The target is a chalcone isomerase domain-containing protein from Pseudoalteromonas: MRLLLLLLTLLSLNVGATQEDCATDKLFDGKLFELEVSWGSYGVYRAVYKFCYSKQSYLYYELYEPVAIDSISETFMKYSKSAKLPTSLANKIKTQYELAVLKLNNDTVVGFHGSKWCFKPKSGLNYGQYCYWSPTYNNKQRGLDHLVELKTLVSHVFEE

The starting binder is a 63-residue minibinder: QRISYVDEDDIGSLKRAIKRFRRKAREARRSGYPPSDLRELRGAALVVVAEALYIRDALRLMQ

The predicted pose of the binder on its target:
Amino acid sequence: MRLLLLLLTLLSLNVGATQEDCATDKLFDGKLFELEVSWGSYGVYRAVYKFCYSKQSYLYYELYEPVAIDSISETFMKYSKSAKLPTSLANKIKTQYELAVLKLNNDTVVGFHGSKWCFKPKSGLNYGQYCYWSPTYNNKQRGLDHLVELKTLVSHVFEE
Amino acid sequence: QRISYVDEDDIGSLKRAIKRFRRKAREARRSGYPPSDLRELRGAALVVVAEALYIRDALRLMQ
């Protein structure tokens, strides 16, 4: 009986399904986190990273930015990119995500110029939103070094 | 006392704006500088100016 219960427990652990729909824009169910970054005058620049961890992991990137100014308006462009992640890189991002979640805090440092990062961890029905002013400013003293490393990992996917 | 900061995202947006301006300049040159291409080039140049001024103002306040 005890061995049978252990086998059933192992089988139930193996039955956990991750949707293979990480390859679609509808990844809200498989998404581990979003990271939204805004910067520039009036927060006019905005980037969103969406990480989906599954059998085939994906990272999505959206950038909204001004591309032209004329006498009466600004012209904006939205760029969207996605990357199919190798397993080793996906695992590295997932590990750094877990470290960032473990060290979440209620940092309240604010400034006049800088950026706003909103870290949005999601796990099942749970949802968080942790927003920080310019986390690279004094990141270690503020306990934000793991979040900064997470941003570095995901941003490097699209900088090449 | 005001705190200001500039990071890689600010620098990255200026770099992209400069790249876009250079691309528009090449396109305009290939076309012989027609008025529509000059207007696009001016629009791209003004984004570069706006970004540079934002970074300058942020750096000025980072004392």
């Amino acid at each position: 009986m005890r061995l049978l219960l252990l086998l059933l427990t192992l089988l139930s652990l193996n039955v956990g399904a991750t949707q293979e729909d990480c390859a679609t824009d509808k990844l809200f169910d498989g998404k581990l986190f979003e990271l939204e970054v805004s910067w520039g005058s009036y927060g006019v620049y905005r980037a969103v990273y969406k990480f989906c961890y599954s059998k085939q992991s994906y990272l999505y990137y959206e950038l909204y930015e001004p591309v032209a100014i004329d006498s009466i308006s600004e012209t904006f462009m939205k760029y969207s990119k996605s990357a199919k992640l190798p397993t080793s890189l996906a695992n590295k991002i997932k590990t750094q995500y877990e470290l960032a979640v473990l060290k979440l805090n209620n940092d309240t440092v604010v400034g006049f110029h800088g950026s706003k990062w909103c870290f949005k961890p999601k796990s099942g029905l749970n949802y968080g939103q942790y927003c920080y002013w310019s986390p690279t400013y004094n990141n270690k003293q503020r306990g934000l070094d793991h979040l900064v490393e997470l941003k570095t990992l995901v941003s490097h996917v699209f900088e090449e | 006392q005001r705190i200001s900061y500039v990071d890689e995202d600010d620098i990255g947006s200026l770099k992209r704006a400069i790249k876009r301006f250079r691309r528009k300049a090449r396109e305009a040159r290939r076309s012989g500088y027609p008025p529509s291409d000059l207007r696009e080039l001016r629009g791209a140049a003004l984004v570069v100016v706006a970004e540079a001024l934002y970074i300058r103002d942020a750096l000025r306040l980072m004392q």

The site spans several strands and loops of the target. The binder's N-terminal loop runs along target F112 and H113 and rests against the rings of W133 and Y137. Binder helix 1 crosses target W39, Y45 and L63, with salt bridges to K151 and E65, while helix 2 reaches from the target's P66 to I69 stretch over to H113.

Each design below edits the parent sequence, meaning the best binder so far, and is compared with it. All structures and binding effects are computed estimates, which only experiments could confirm.

The first design makes the edit I3->P in the binder's loop, where isoleucine lies against target W133 and Y137 and shares a backbone hydrogen bond with F112. Predicted binding is improved. Proline keeps these contacts and adds target G111, while binder D10 settles against target G114. Its ring restricts the backbone, which probably helps hold the loop in its bound shape. P3 joins the parent sequence.

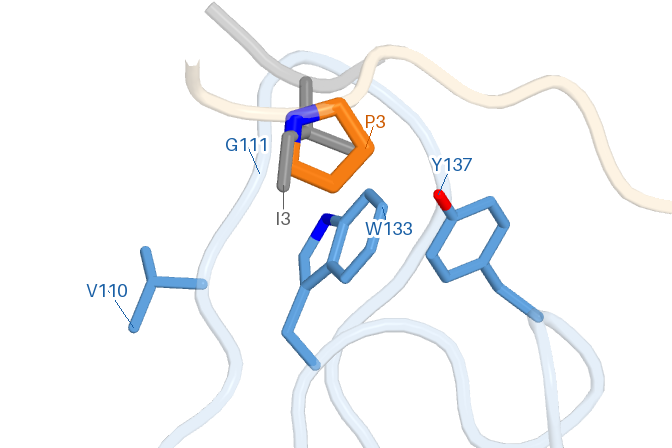
I3->P, with the old side chain in gray, the new one in orange, and target V110, G111, W133 and Y137 in blue. In every panel, a dashed line is a polar contact in that particular model; only those that persist from model to model count as bonds in the text.

In helix 2, L46->S replaces a leucine that leans on target I69. Predicted binding is unchanged, and the parent sequence stays. Serine hydrogen-bonds to the I69 backbone, but binder G43 loses its own bond there, and binder R20 trades target E65 and Y79 for M77 and the V67 backbone. The gains and losses seem to cancel.

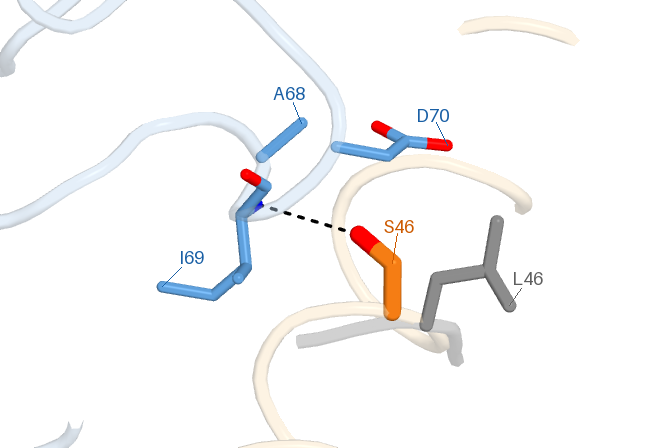
L46->S beside target A68, I69 and D70.

Binder D9, in helix 1, forms a salt bridge with target K151 and meets W39 through packing and a backbone hydrogen bond. The edit D9->H is computed to be unfavorable. Histidine keeps W39, reaches target V37 and W117, and hydrogen-bonds to K151, which now pairs with binder E8. The broader contact apparently cannot replace a negative charge at position 9.

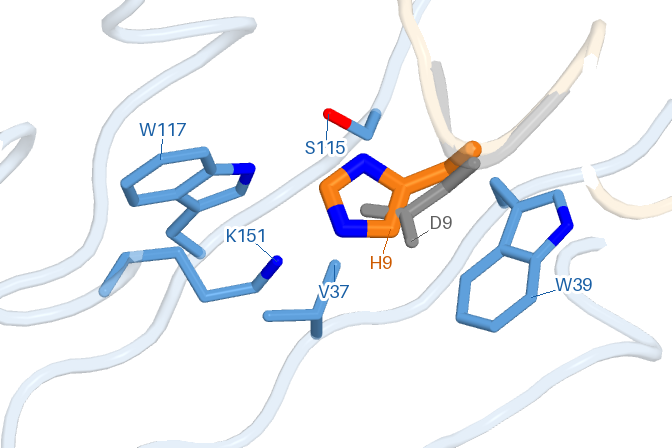
D9->H among target V37, W39, S115, W117 and K151.

D9->A trims the same aspartate, the partner of target W39 and K151, to a methyl group. This design ranks lower. Alanine preserves the W39 contacts but cannot form the salt bridge, and binder D10 slips off target G114. With both a larger and a smaller side chain falling short, the missing charge is the likeliest common cause.

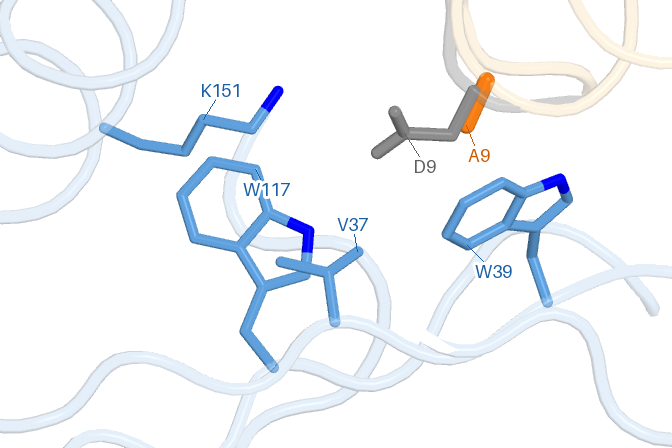
D9->A with target V37, W39, W117 and K151.

R42->E reverses the charge of a helix 2 residue that has no lasting contact with the target. The computed effect on binding is neutral, so R42 stays. Glutamate finds no steady partner either, which suggests that charge matters little here.

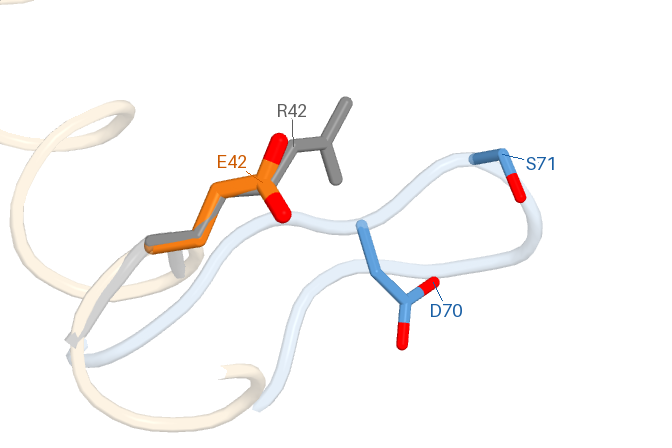
R42->E, shown with target D70 and S71.

Farther along helix 2, A58->L enlarges an alanine that sits against target H113. Predicted binding is sharply reduced. The binder can no longer be placed reliably on the target, so there are no new contacts to read. A plausible explanation is that the helix lies too close to H113 to fit a leucine.

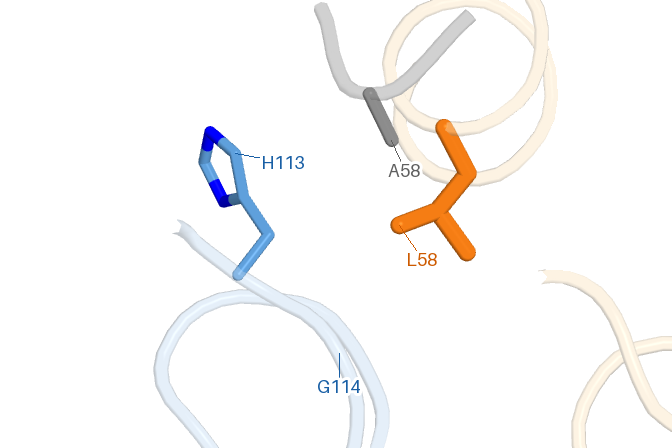
A58->L next to target H113 and G114.

E51->D shortens a helix 2 glutamate that touches target Y45 and hydrogen-bonds to it. The edit is predicted to boost binding. Aspartate engages Y45 in the same ways, while binder L61 gains contact with target F112 and binder R20 loses its bond to target Y79. A shorter side chain has less freedom to give up on binding and may let the helix sit closer. D51 is carried forward with P3.

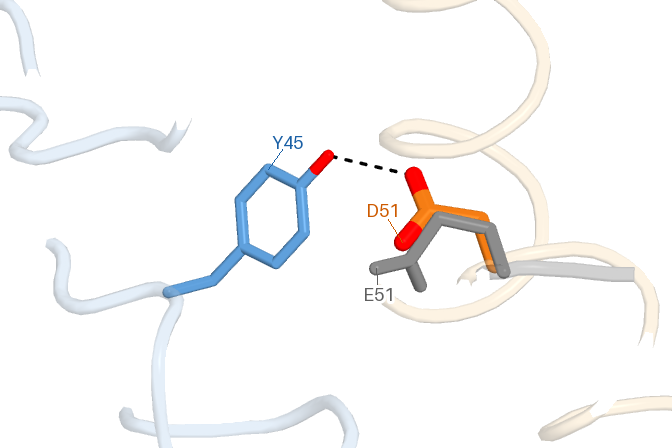
E51->D facing target Y45.

Binder D57 rests against target H113, and D57->R swaps its short acidic side chain for a long basic one. The design ranks about level with the parent sequence and is set aside. Arginine still touches H113, though binder L61 leaves target F112. The H113 contact does not appear to depend on charge.

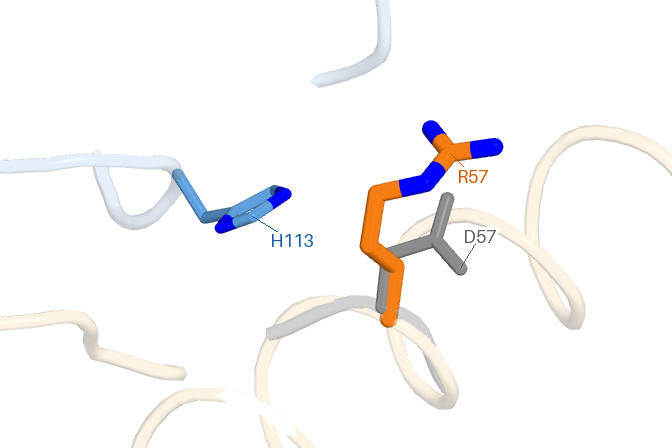
D57->R alongside target H113.

The next design combines Y5->L and V47->S. In the parent sequence, Y5 lies against target W133, S134, T136 and Y137, hydrogen-bonds to T136, and pairs its backbone with F112 and G114. Binder V47 covers target P66 through I69. Together the edits are expected to hurt binding badly, and no dependable bound structure emerges. Disturbing the loop while removing a nonpolar contact from helix 2 may be too much, but neither edit can be singled out.

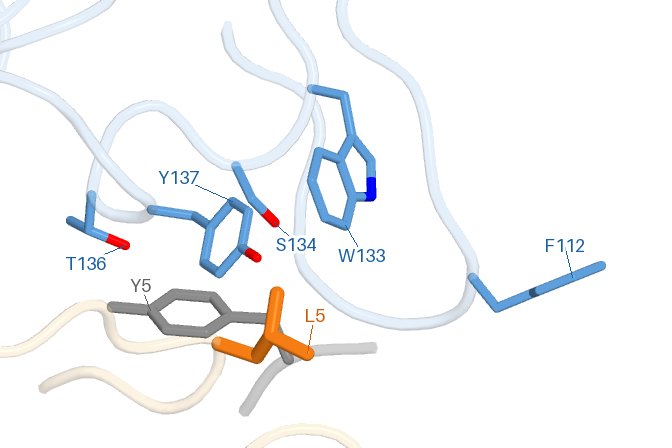
Y5->L amid target F112, W133, S134, T136 and Y137.

P3->K replaces the proline that nestles against target G111, W133 and Y137 and bonds to the F112 backbone. Predicted binding is reduced. Lysine keeps most of these contacts, exchanging G111 for target V109. Nearby, binder Y5 shifts its backbone pairing from target F112 and G114 to H113 and loses its bond to T136. This fits the idea that proline organizes the loop around it.

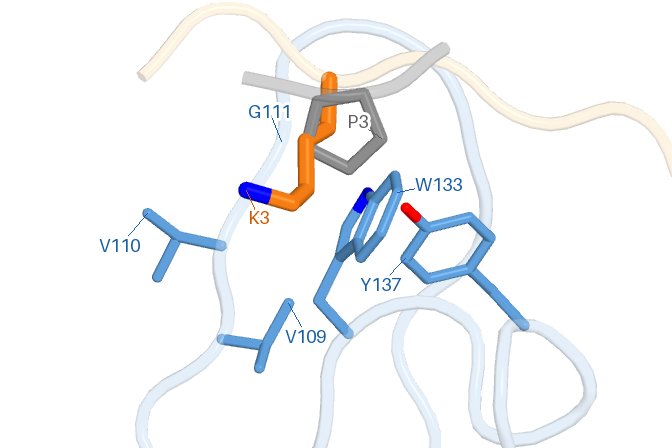
P3->K near target V109, V110, G111, W133 and Y137.

D7->H and S13->R are made together. Binder D7 hydrogen-bonds to target S115, while binder S13, in helix 1, tucks against target W39 and Y45 and hydrogen-bonds to the tryptophan. The pair is computed to be strongly unfavorable, and the binder's placement becomes uncertain. Arginine may be too large for the space by the aromatic rings, or histidine may fail to hold S115. This design cannot separate the two.

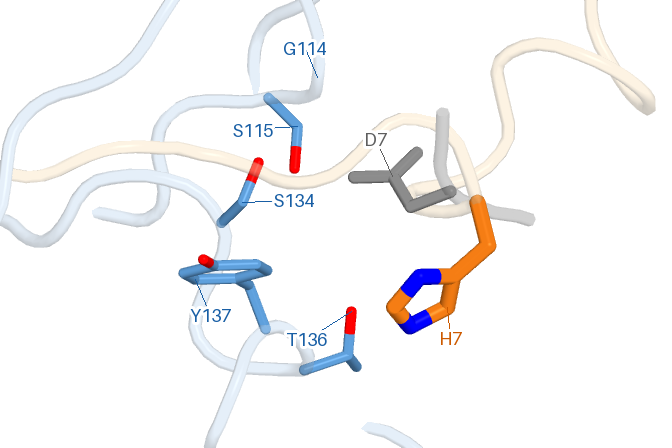
D7->H, overlaid on the parent's pose, with target G114, S115, S134, T136 and Y137.

Near the end of helix 2, L61->Y puts an aromatic ring in place of a leucine that touches target F112. The edit is predicted to diminish binding. Tyrosine lies against target H113 instead, and binder Y5 again switches its backbone pairing to H113 and gives up its bond to target T136. Binder E8 also comes close to the like-charged target E159. The larger ring probably unsettles the binder's neighboring loop.

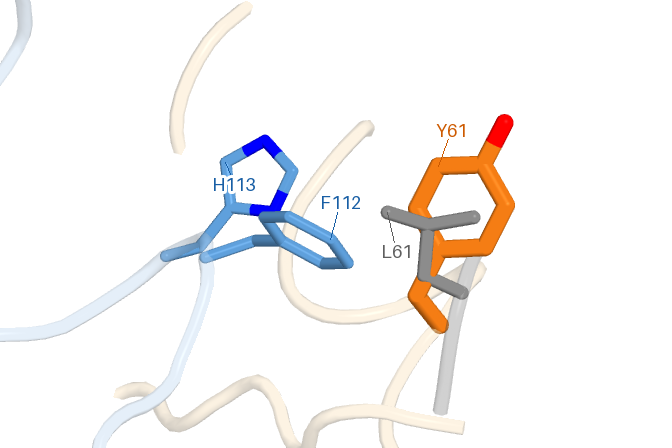
L61->Y by target F112 and H113.

Binder R16 extends from helix 1 across target L63 to form a salt bridge with E65. With R16->Y, the design ranks lower. Tyrosine makes no persistent contact with the target, and binder G43 loses its backbone bond to target I69. Arginine likely suits this spot because it offers both a flexible hydrocarbon stem for the leucine and a positive tip for the glutamate.

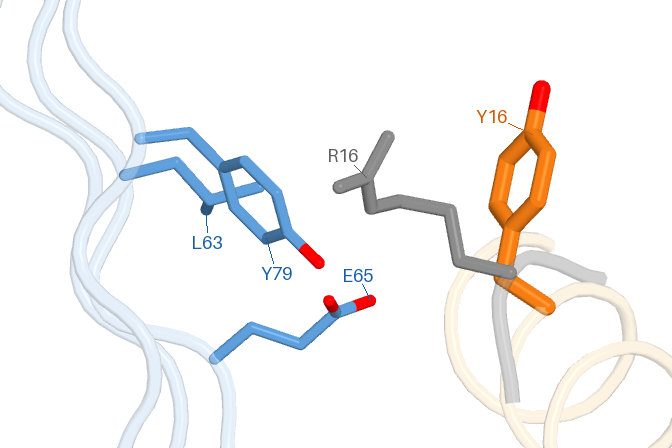
R16->Y opposite target L63, E65 and Y79.

Another design pairs D7->E, lengthening the aspartate bonded to target S115, with A50->L, enlarging a helix 2 alanine that only grazes target I69. The combination is expected to hurt binding. E7 hydrogen-bonds to target S115, S134 and T136, and binder L50 presses on target I69. However, binder Y5 loses its backbone bond to target F112 and its contact with S134, and binder D10 leaves target G114. The new contacts may come at the cost of better ones, though either edit could be responsible.

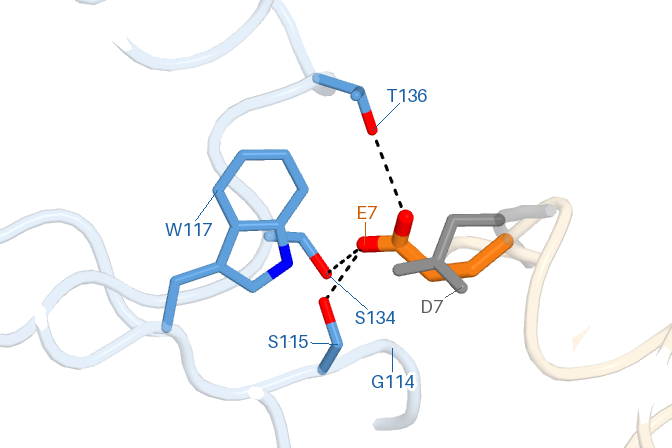
D7->E among target G114, S115, W117, S134 and T136.

D10->N neutralizes the helix 1 aspartate lying against target G114, and in the same design L46->S again replaces the leucine on target I69. Predicted binding is improved. N10 adds a hydrogen bond to the G114 backbone, plausibly because an amide can donate to a carbonyl where a carboxylate cannot. S46 bonds to the I69 backbone and touches target D70, binder A50 closes onto I69, and binder R20 leaves target E65 for M77 and the V67 backbone. Since L46->S alone is neutral in an earlier parent sequence, N10 is the likelier contributor, although the edits may cooperate. Both are carried forward.

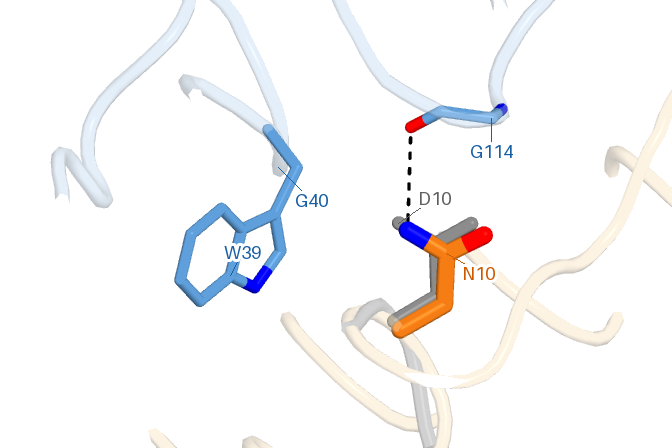
D10->N beside target W39, G40 and G114.

D9->M and D51->F make two acidic binder positions hydrophobic. The first aspartate contacts target W39 and pairs with K151, and the second hydrogen-bonds to target Y45. This design is computed to be unfavorable. Methionine spreads over target V37, W39, W117 and K151, and phenylalanine over W39, G40 and Y45. The salt bridge and the Y45 hydrogen bond disappear, as does the bond from binder Y54 to target G114. Extra nonpolar contact seems a poor trade for these polar links, though each edit's share is unknown.

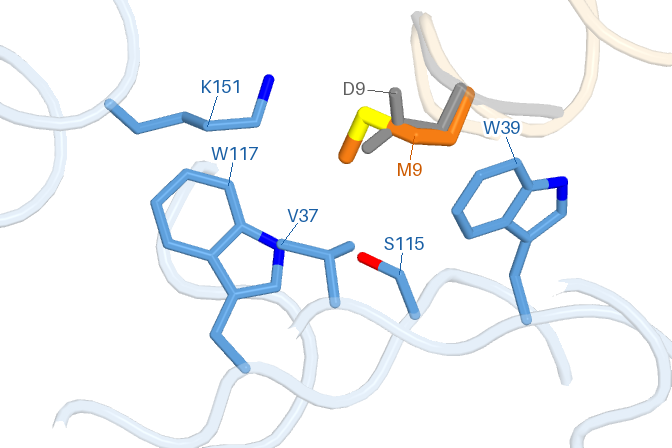
D9->M with target V37, W39, S115, W117 and K151.

Y5->Q replaces the loop tyrosine that lies along target W133, S134, T136 and Y137 and pairs with the backbone of F112 and G114. Predicted binding is essentially unchanged, so Y5 stays. Glutamine preserves the backbone pairing, most of the packing and a hydrogen bond to T136. Binder D7 gains bonds to target S115, S134 and T136, while binder Y54 loses its bond to target G114. An aromatic ring thus seems dispensable when a polar side chain can make similar contacts.

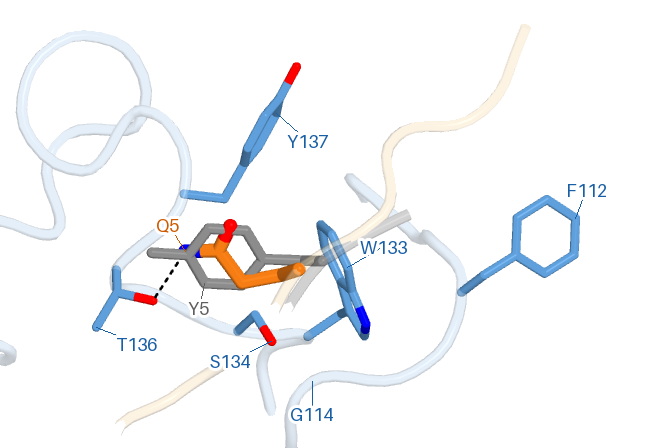
Y5->Q amid target F112, G114, W133, S134, T136 and Y137.

The best design overall carries I3->P, D10->N, L46->S and E51->D. It ranks far higher than the start, and its interface is predicted with confidence.

Its sequence is: QRPSYVDEDNIGSLKRAIKRFRRKAREARRSGYPPSDLRELRGAASVVVADALYIRDALRLMQ

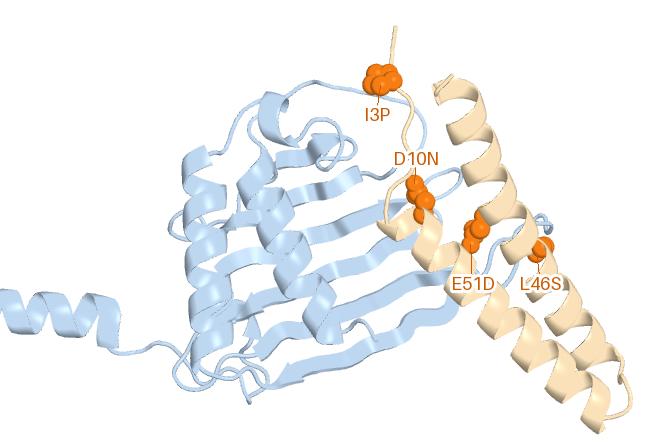
The whole final complex, with the target in pale blue, the binder in pale orange, and the side chains that differ from the start as orange spheres.

Against this target, the predictions favor a binder loop whose backbone pairs with target F112 and G114. Proline is preferred at binder position 3, against target W133 and Y137, and position 5 accepts tyrosine or glutamine, both able to pack and hydrogen-bond. In helix 1, they favor aspartate at position 9 for target K151, arginine at 16 for target L63 and E65, and probably asparagine at 10 for the target's G114 backbone. In helix 2, they favor aspartate at 51 for target Y45, a small alanine at 58 against target H113, and leucine at 61 on target F112. Binder positions 42, 46 and 57 tolerate the alternatives tried.

The predictions argue against giving up the salt bridges at binder positions 9 and 16, placing lysine at 3, or adding bulk at 58 or 61. Binder D7, S13, V47 and A50 are safest kept, although that evidence comes only from paired edits. Across the site, the computed rankings tend to reward well-placed polar partners and a snug fit over larger side chains that simply touch more of the target.